# Tuning an antibody against a STAS domain protein

A helical glutamate, reached by both antibody chains, marks this site on a STAS domain-containing protein from Pseudomonadota. Around it lie other charged side chains and hydrophobic patches.

Target sequence: MTGNRPSRDAEAIAISDALTFDTVARMLAASESWFRPDAGPLTIDLAGATRVDSAGVALLLEWQERAERAGRKLNFVRAAEQVHQIVQVSGLGKALDLR

Starting antibody Fv: VH: QVQLTESGPGLVAPSQSLSITCTVSGFSLSNFYMHWVRQPPGKGLEWLVVIDPDGDKTYNSALKSRLSISKDNSKSQVFLKMNSLQTDDTAMYYCARDLSMDYWGQGTTLTVSS VL: DIELTQSPATLSVTPGDSVSLSCRASQSVGHLLHWYQQKSHESPRLLIKYAFMSYSGIPSRFSGSGSGTDFTLSINSVETEDFGMYFCQQALYGPLTFGGGTKLEIK

Co-folded model of the target and the binder:
Amino acid sequence: MTGNRPSRDAEAIAISDALTFDTVARMLAASESWFRPDAGPLTIDLAGATRVDSAGVALLLEWQERAERAGRKLNFVRAAEQVHQIVQVSGLGKALDLR
Amino acid sequence: QVQLTESGPGLVAPSQSLSITCTVSGFSLSNFYMHWVRQPPGKGLEWLVVIDPDGDKTYNSALKSRLSISKDNSKSQVFLKMNSLQTDDTAMYYCARDLSMDYWGQGTTLTVSS
Amino acid sequence: DIELTQSPATLSVTPGDSVSLSCRASQSVGHLLHWYQQKSHESPRLLIKYAFMSYSGIPSRFSGSGSGTDFTLSINSVETEDFGMYFCQQALYGPLTFGGGTKLEIK
Repeated sequence: MTGNRPSRDAEAIAISDALTFDTVARMLAASESWFRPDAGPLTIDLAGATRVDSAGVALLLEWQERAERAGRKLNFVRAAEQVHQIVQVSGLGKALDLR
Repeated sequence: QVQLTESGPGLVAPSQSLSITCTVSGFSLSNFYMHWVRQPPGKGLEWLVVIDPDGDKTYNSALKSRLSISKDNSKSQVFLKMNSLQTDDTAMYYCARDLSMDYWGQGTTLTVSS
Repeated sequence: DIELTQSPATLSVTPGDSVSLSCRASQSVGHLLHWYQQKSHESPRLLIKYAFMSYSGIPSRFSGSGSGTDFTLSINSVETEDFGMYFCQQALYGPLTFGGGTKLEIK
């Protein structure tokens, strides 16, 4: 009997759009299926995000909240410098795991 | 369904310490930010402290020397301790869930009076 | 600390009116601003997160706009259940701070 199940240890999602006020609603809708419960860690790759404004940062925080509700660890990789600068001072501490 | 319930001593004398507990259900404390916020009678809201899913803490710096937060994930409880109480610490004390405080408890009243 | 100034302090309206509540920050908070409703003897209720994102289950007549230092909560066609206090809250700088509130009351 052979019944190996796929591992759910990690997922990676590449962002290919700007993260700005003009794109956030579309990105939220596209992301509805990303946060399946108990599917292991989730990685979002920001290298393809050509611009990021403060609405884009709010979107990243909303994604963090959705991951938390799904019981999943979320990390962001290859974030642009302006994302790091926007979240430097916060009462929320390390809300975003930027690499 | 998500529920938060605060419990505390009600009335305490000045200079004593406050210990209040937030008991939660419908979610795991290991996955959520938890805040304490207070509201003096007839006044606005003052944020006190947050504890993150991993147990890291961030305090309101004006109150940091008097505040302590902790949690017990297995008991679904978050604890607030405040030392050296004064009459202006009289308020409703709330716990609230998540980065954007999407659920709040009903609050517990603390009165500090001689 | 970031000061949030809400205006007007009191807003008297008739059900069916559309209204706007203002929140001004002493320095830019980007989009990291939330709106809450608090009725008498109740806990705050989250309405709008991150300036413009409606929280789950909130009626569509509530919407948020603005960024930086100037923010607006809009209520299209106020209903009798909407009367109460409204608070804004910034989440960029510690300590997290709340506005003083706007009371929405029946004319």

All structures and effects on binding here are computed, not measured. Antibody residues carry HC (heavy chain) or LC (light chain), and the rest belong to the target. Numbering is sequential along each chain. Each step mutates the parent, the best design so far.

## Step 1

In which direction do HC Asp98 to Lys and LC Lys49 to Asn push predicted binding?

Result: Sharply downward. In the parent, HC Asp98 forms a salt bridge with Arg69, and LC Lys49 pairs with Glu62 and Glu65. The variant cannot be placed reliably. Losing those charge pairs may be responsible, but the mutations cannot be judged separately.

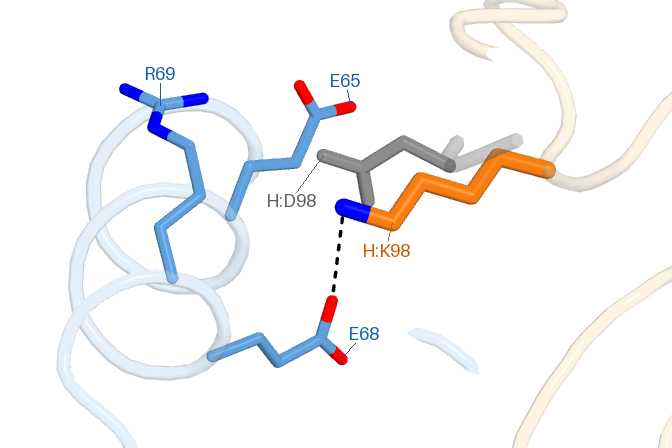
HC Asp98 to Lys beside Glu65, Glu68 and Arg69, with the old side chain gray, the new one orange and target residues blue. Dashes in these pictures mark polar contacts in a single prediction; the text goes by what most predictions agree on, which may be fewer bonds.

## Step 2

Should I prioritize LC Phe52 to Gly when choosing binders to make?

Result: No; predicted binding falls steeply. The parent's CDR-L2 ring rests against Phe21, Val24 and Ala55. Glycine has no side chain to cover this hydrophobic patch, which may explain why no dependable complex emerges.

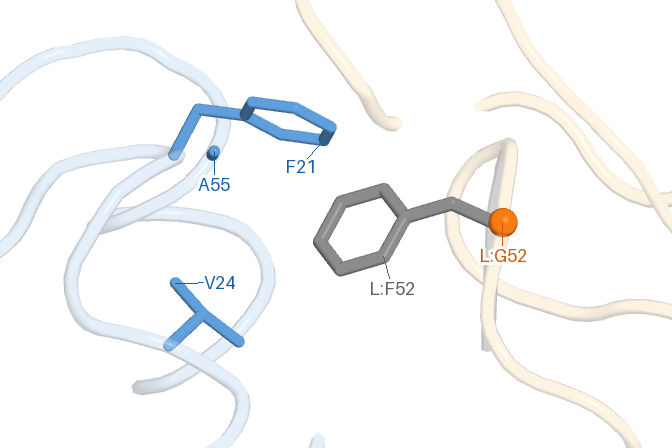
LC Phe52 to Gly, overlaid on the parent's pose, with Phe21, Val24 and Ala55.

## Step 3

Is HC Phe32 to Tyr a predicted gain, loss or neutral change for binding?

Result: Loss. Phenylalanine in CDR-H1 lies against Arg69. Tyrosine keeps that contact, leans on Glu68 and hydrogen-bonds to its backbone, so the contacts do not explain the decline.

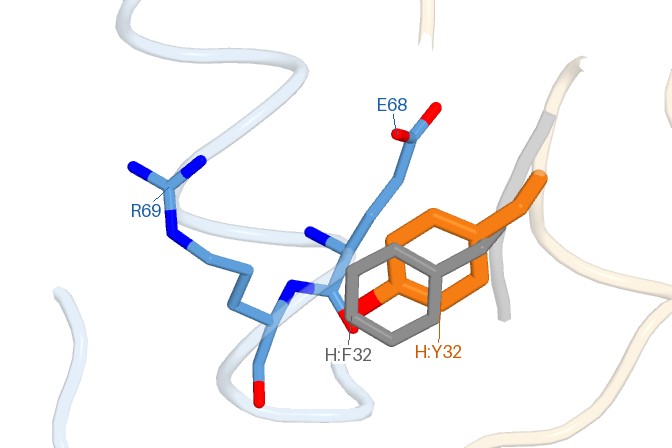
HC Phe32 to Tyr beside Glu68 and Arg69.

## Step 4

Which way do HC Leu99 to Val and LC Tyr50 to Glu move modelled binding?

Result: Far downward. In the parent, HC Leu99 touches Glu65, Leu92 and Ala95, while LC Tyr50 spans Ala58, Leu61, Glu62 and Glu65, hydrogen-bonding to the last. The variant's placement is uncertain. A glutamate could repel this acidic helix, though the shorter valine may also cost packing.

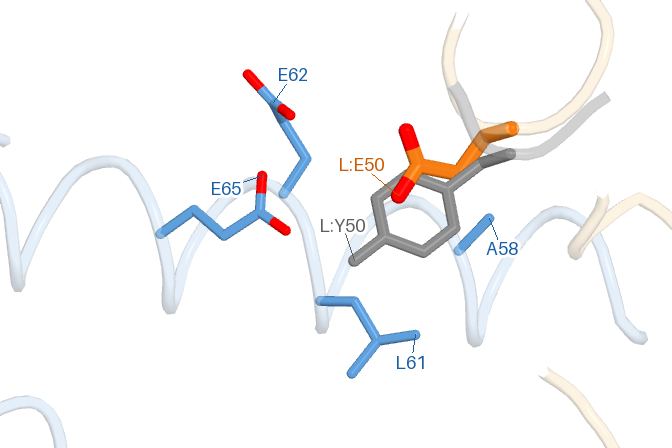
LC Tyr50 to Glu with Ala58, Leu61, Glu62 and Glu65.

## Step 5

Does HC Tyr33 to Ile with LC Tyr50 to His deserve priority?

Result: No; expected binding drops greatly. HC Tyr33 only grazes Glu68, Lys94 and Ala95 in the parent, whereas LC Tyr50 packs broadly. Histidine's smaller ring may cover the helix poorly, but with paired mutations and no trustworthy structure, that is a guess.

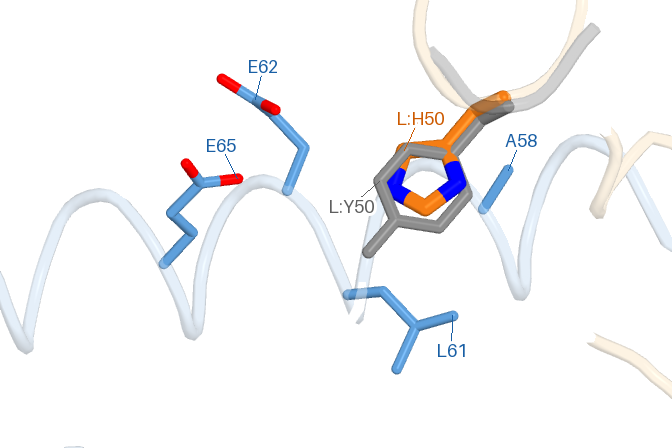
LC Tyr50 to His with Ala58, Leu61, Glu62 and Glu65.

## Step 6

How is HC Pro53 to Arg labelled for predicted binding: gain, loss or neutral?

Result: Gain. Proline in CDR-H2 makes no lasting contact. Arginine packs against Glu68, forms a salt bridge with it and hydrogen-bonds to the backbone of Lys94 and Ala95. Its length and positive charge appear to suit this acidic spot.

Elsewhere, HC Tyr33 gains a hydrogen bond to the Ala95 backbone, HC Asp54 a salt bridge with Lys94, and HC Ser100 a backbone hydrogen bond to Glu65. This variant becomes the parent.

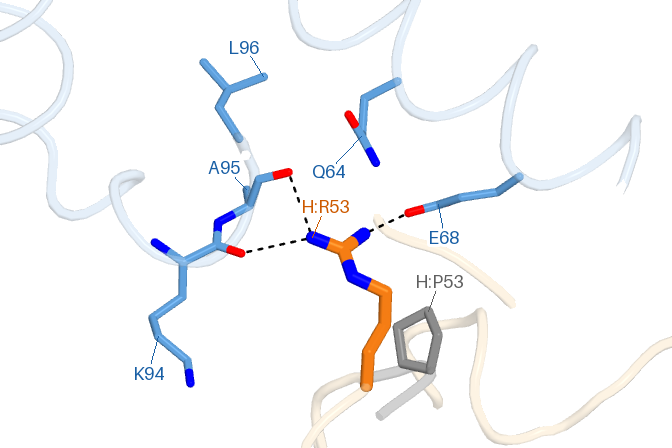
HC Pro53 to Arg among Gln64, Glu68, Lys94, Ala95 and Leu96.

## Step 7

Where does LC His31 to Asp push computed binding?

Result: Downward. Both CDR-L1 residues touch Ser54 and Ala55 and hydrogen-bond to Ser54, but aspartate loses the bond to the Ala55 backbone. Among other shifts, LC Phe52 leaves Phe21. New packing around Gly91 and Leu92 apparently fails to compensate.

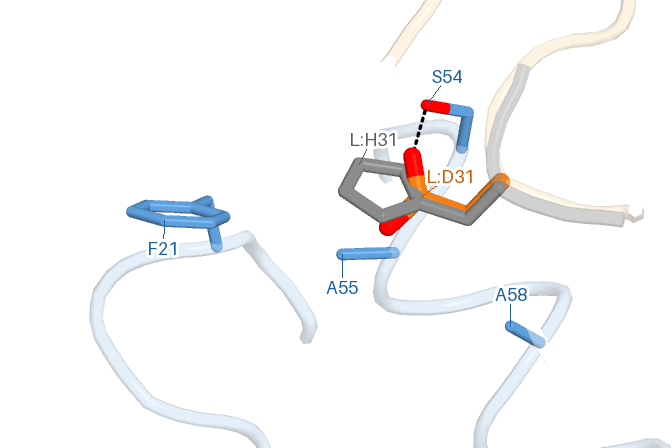
LC His31 to Asp near Phe21, Ser54, Ala55 and Ala58.

## Step 8

Should I prioritize HC Leu99 to Ile with HC Ser100 to Tyr?

Result: No; predicted binding falls sharply. In CDR-H3, isoleucine settles against Glu65 and Leu92, where this parent's leucine makes only glancing contacts. Tyrosine packs against Glu65 and Arg69 but trades serine's hydrogen bonding to Glu65 for a bond to Arg69. HC Phe32, HC Tyr33 and HC Arg53 also lose contacts. Crowding is plausible, though neither mutation is isolated.

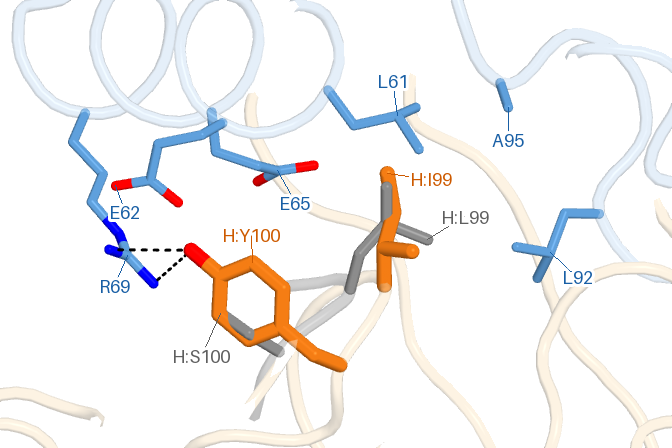
HC Leu99 to Ile and HC Ser100 to Tyr with Glu65, Arg69, Leu92 and Ala95.

## Step 9

Is HC Arg53 to Pro with HC Ser100 to Ala a gain, loss or neutral change in modelled binding?

Result: A large loss. Proline gives up arginine's hold on Glu68, Lys94 and Ala95, undoing step 6. Alanine lacks serine's hydroxyl and merely brushes Glu65, which may add to the cost.

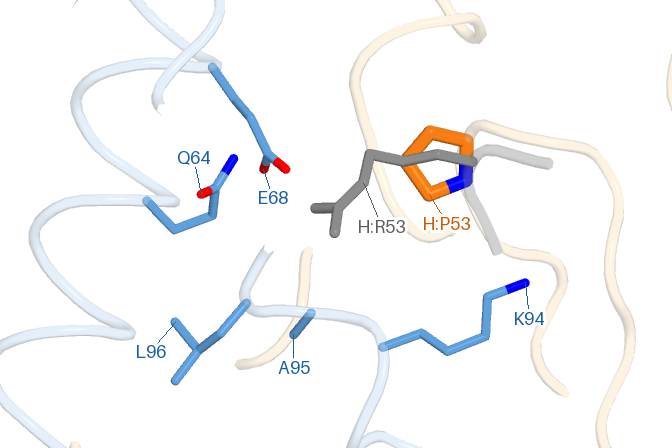
HC Arg53 to Pro among Gln64, Glu68, Lys94, Ala95 and Leu96.

## Step 10

In which direction does LC His31 to Lys send predicted binding?

Result: Steeply downward. Lysine touches Phe21, Ser54 and Ala55 and bonds to Ser54 through its own backbone, but histidine's bond to Ala55 disappears. LC Phe52 loses Phe21 and Ala55, suggesting that the long, charged side chain disturbs the neighbouring hydrophobic patch.

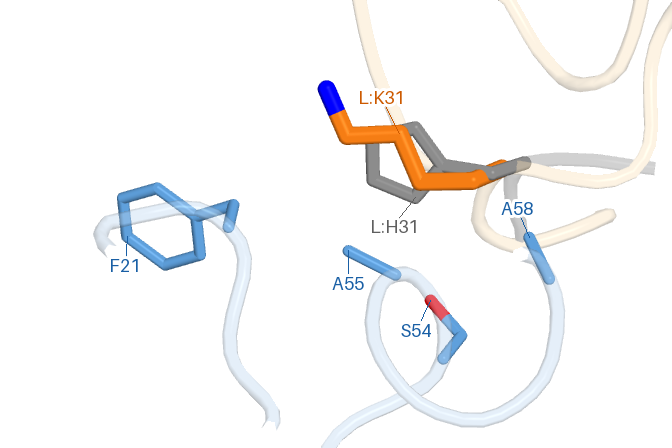
LC His31 to Lys near Phe21, Ser54, Ala55 and Ala58.

## Step 11

Is HC Asp52 to Asn worth prioritizing?

Result: No particular reason; predicted binding is about the same, and the parent stays. This CDR-H2 aspartate only skims Lys94, and asparagine has no consistent partner. HC Arg53 and HC Asp54 lose their links to Lys94, perhaps offset by new packing against Val89 and Leu92.

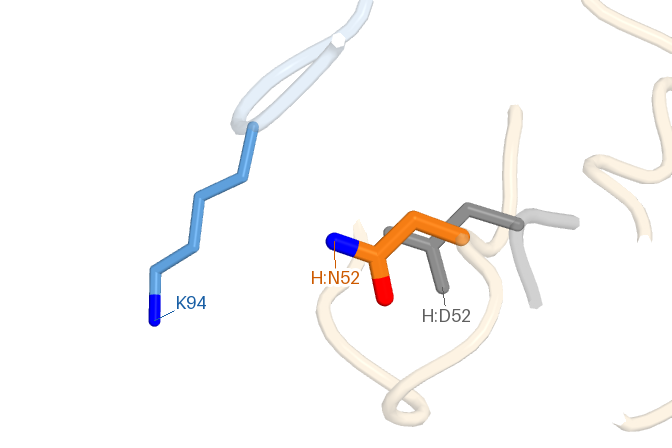
HC Asp52 to Asn beside Lys94.

## Step 12

Gain, loss or neutral: what is expected for binding from HC Arg53 to Pro with LC His31 to Asp?

Result: A large loss. The Glu68 salt bridge and the bonds to the backbone of Lys94, Ala95 and Ala55 vanish, and LC Phe52 parts from Phe21. Steps 6 and 7 suggest that both mutations contribute.

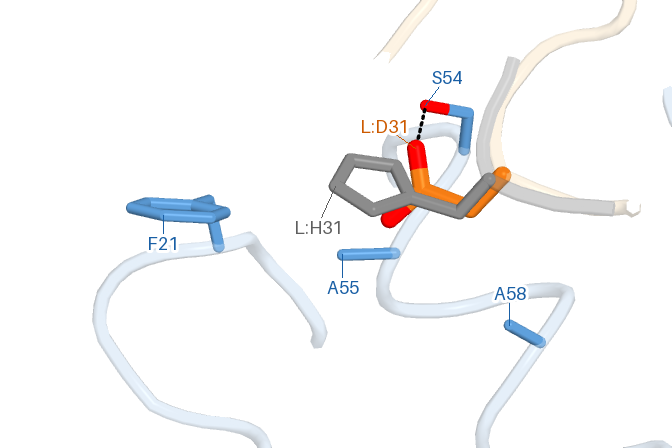
LC His31 to Asp with Phe21, Ser54, Ala55 and Ala58.

## Step 13

Which way does LC Phe52 to Ser move computed binding?

Result: Far downward. Small, polar serine keeps none of the ring's contacts with Phe21, Val24 and Ala55, and HC Ser100 loses its backbone bond to Glu65. As with glycine, the likely cost is an uncovered hydrophobic patch.

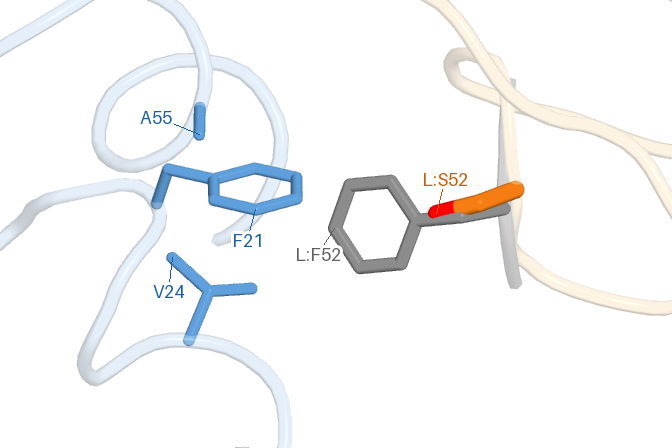
LC Phe52 to Ser with Phe21, Val24 and Ala55.

## Step 14

Should I prioritize HC Asp54 to Lys with HC Asp98 to Ser?

Result: Yes; predicted binding rises. HC Asp98 sits close to the like charges of Glu65 and Glu68, whereas neutral serine hydrogen-bonds to Glu65. HC Lys54 finds no steady partner, and the Lys94 salt bridges from HC Asp54 and HC Asp56 go. HC Leu99 and LC Leu96 gain packing against Leu92.

Relief of repulsion is a reasonable explanation, although neither mutation is tested alone. Both pass into the new parent.

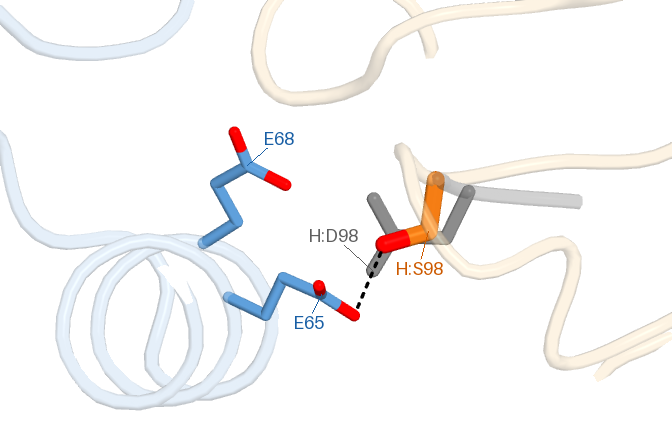
HC Asp98 to Ser beside Glu65 and Glu68.

## Step 15

Is LC His31 to Asp with LC Leu92 to Ile a predicted gain, loss or neutral change for binding?

Result: Loss. Here aspartate keeps the Ala55 backbone bond but loses the bond to Ser54. In CDR-L3, isoleucine replaces leucine's faint contacts with packing against Ser90 and a backbone-to-backbone bond with Gly91. Despite some new HC contacts, packing against Phe21, Val89 and Leu92 is lost. Step 7 points to aspartate, but isoleucine's share is unknown.

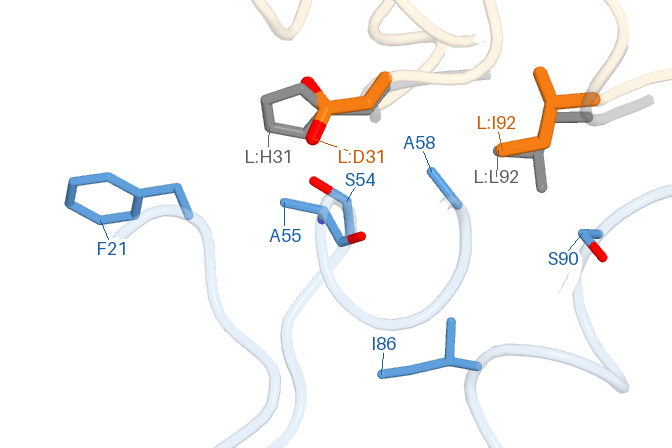
LC His31 to Asp and LC Leu92 to Ile with Phe21, Ser54, Ala55, Ile86 and Ser90.

## The final design

The best design comes from step 14 and carries HC Pro53 to Arg, HC Asp54 to Lys and HC Asp98 to Ser. Its predicted binding is far better than the starting antibody's, and its interface is modelled with confidence.

Final sequence: VH: QVQLTESGPGLVAPSQSLSITCTVSGFSLSNFYMHWVRQPPGKGLEWLVVIDRKGDKTYNSALKSRLSISKDNSKSQVFLKMNSLQTDDTAMYYCARSLSMDYWGQGTTLTVSS VL: DIELTQSPATLSVTPGDSVSLSCRASQSVGHLLHWYQQKSHESPRLLIKYAFMSYSGIPSRFSGSGSGTDFTLSINSVETEDFGMYFCQQALYGPLTFGGGTKLEIK

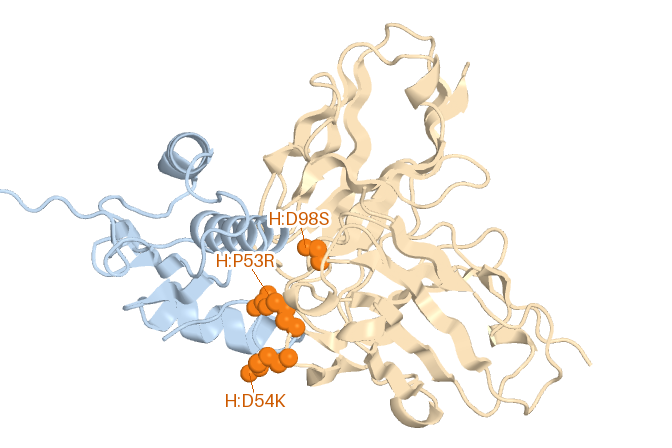
The final complex, with the target pale blue, the antibody pale orange and side chains that differ from the start as orange spheres.

## What this target wants

Along the acidic helix, the predictions favor positive charges and hydrogen-bond donors. HC Arg53 pairs with Glu68 and has the clearest support. LC Lys49 pairs with Glu62 and Glu65, while the small HC Ser98 and HC Ser100 and the aromatic LC Tyr50 hydrogen-bond to Glu65. HC Leu99 adds hydrophobic packing against Leu92 and Ala95. Apart from HC Arg53, these are tested only in paired mutations.

The predictions also favor a large hydrophobic side chain, LC Phe52, over Phe21, Val24 and Ala55, with LC His31 beside it at Ser54 and Ala55. They disfavor shrinking LC Phe52, replacing LC His31 with aspartate or lysine, and adding a hydroxyl to HC Phe32. More tentatively, they argue against acidic side chains facing Glu65 and bulk in place of HC Ser100.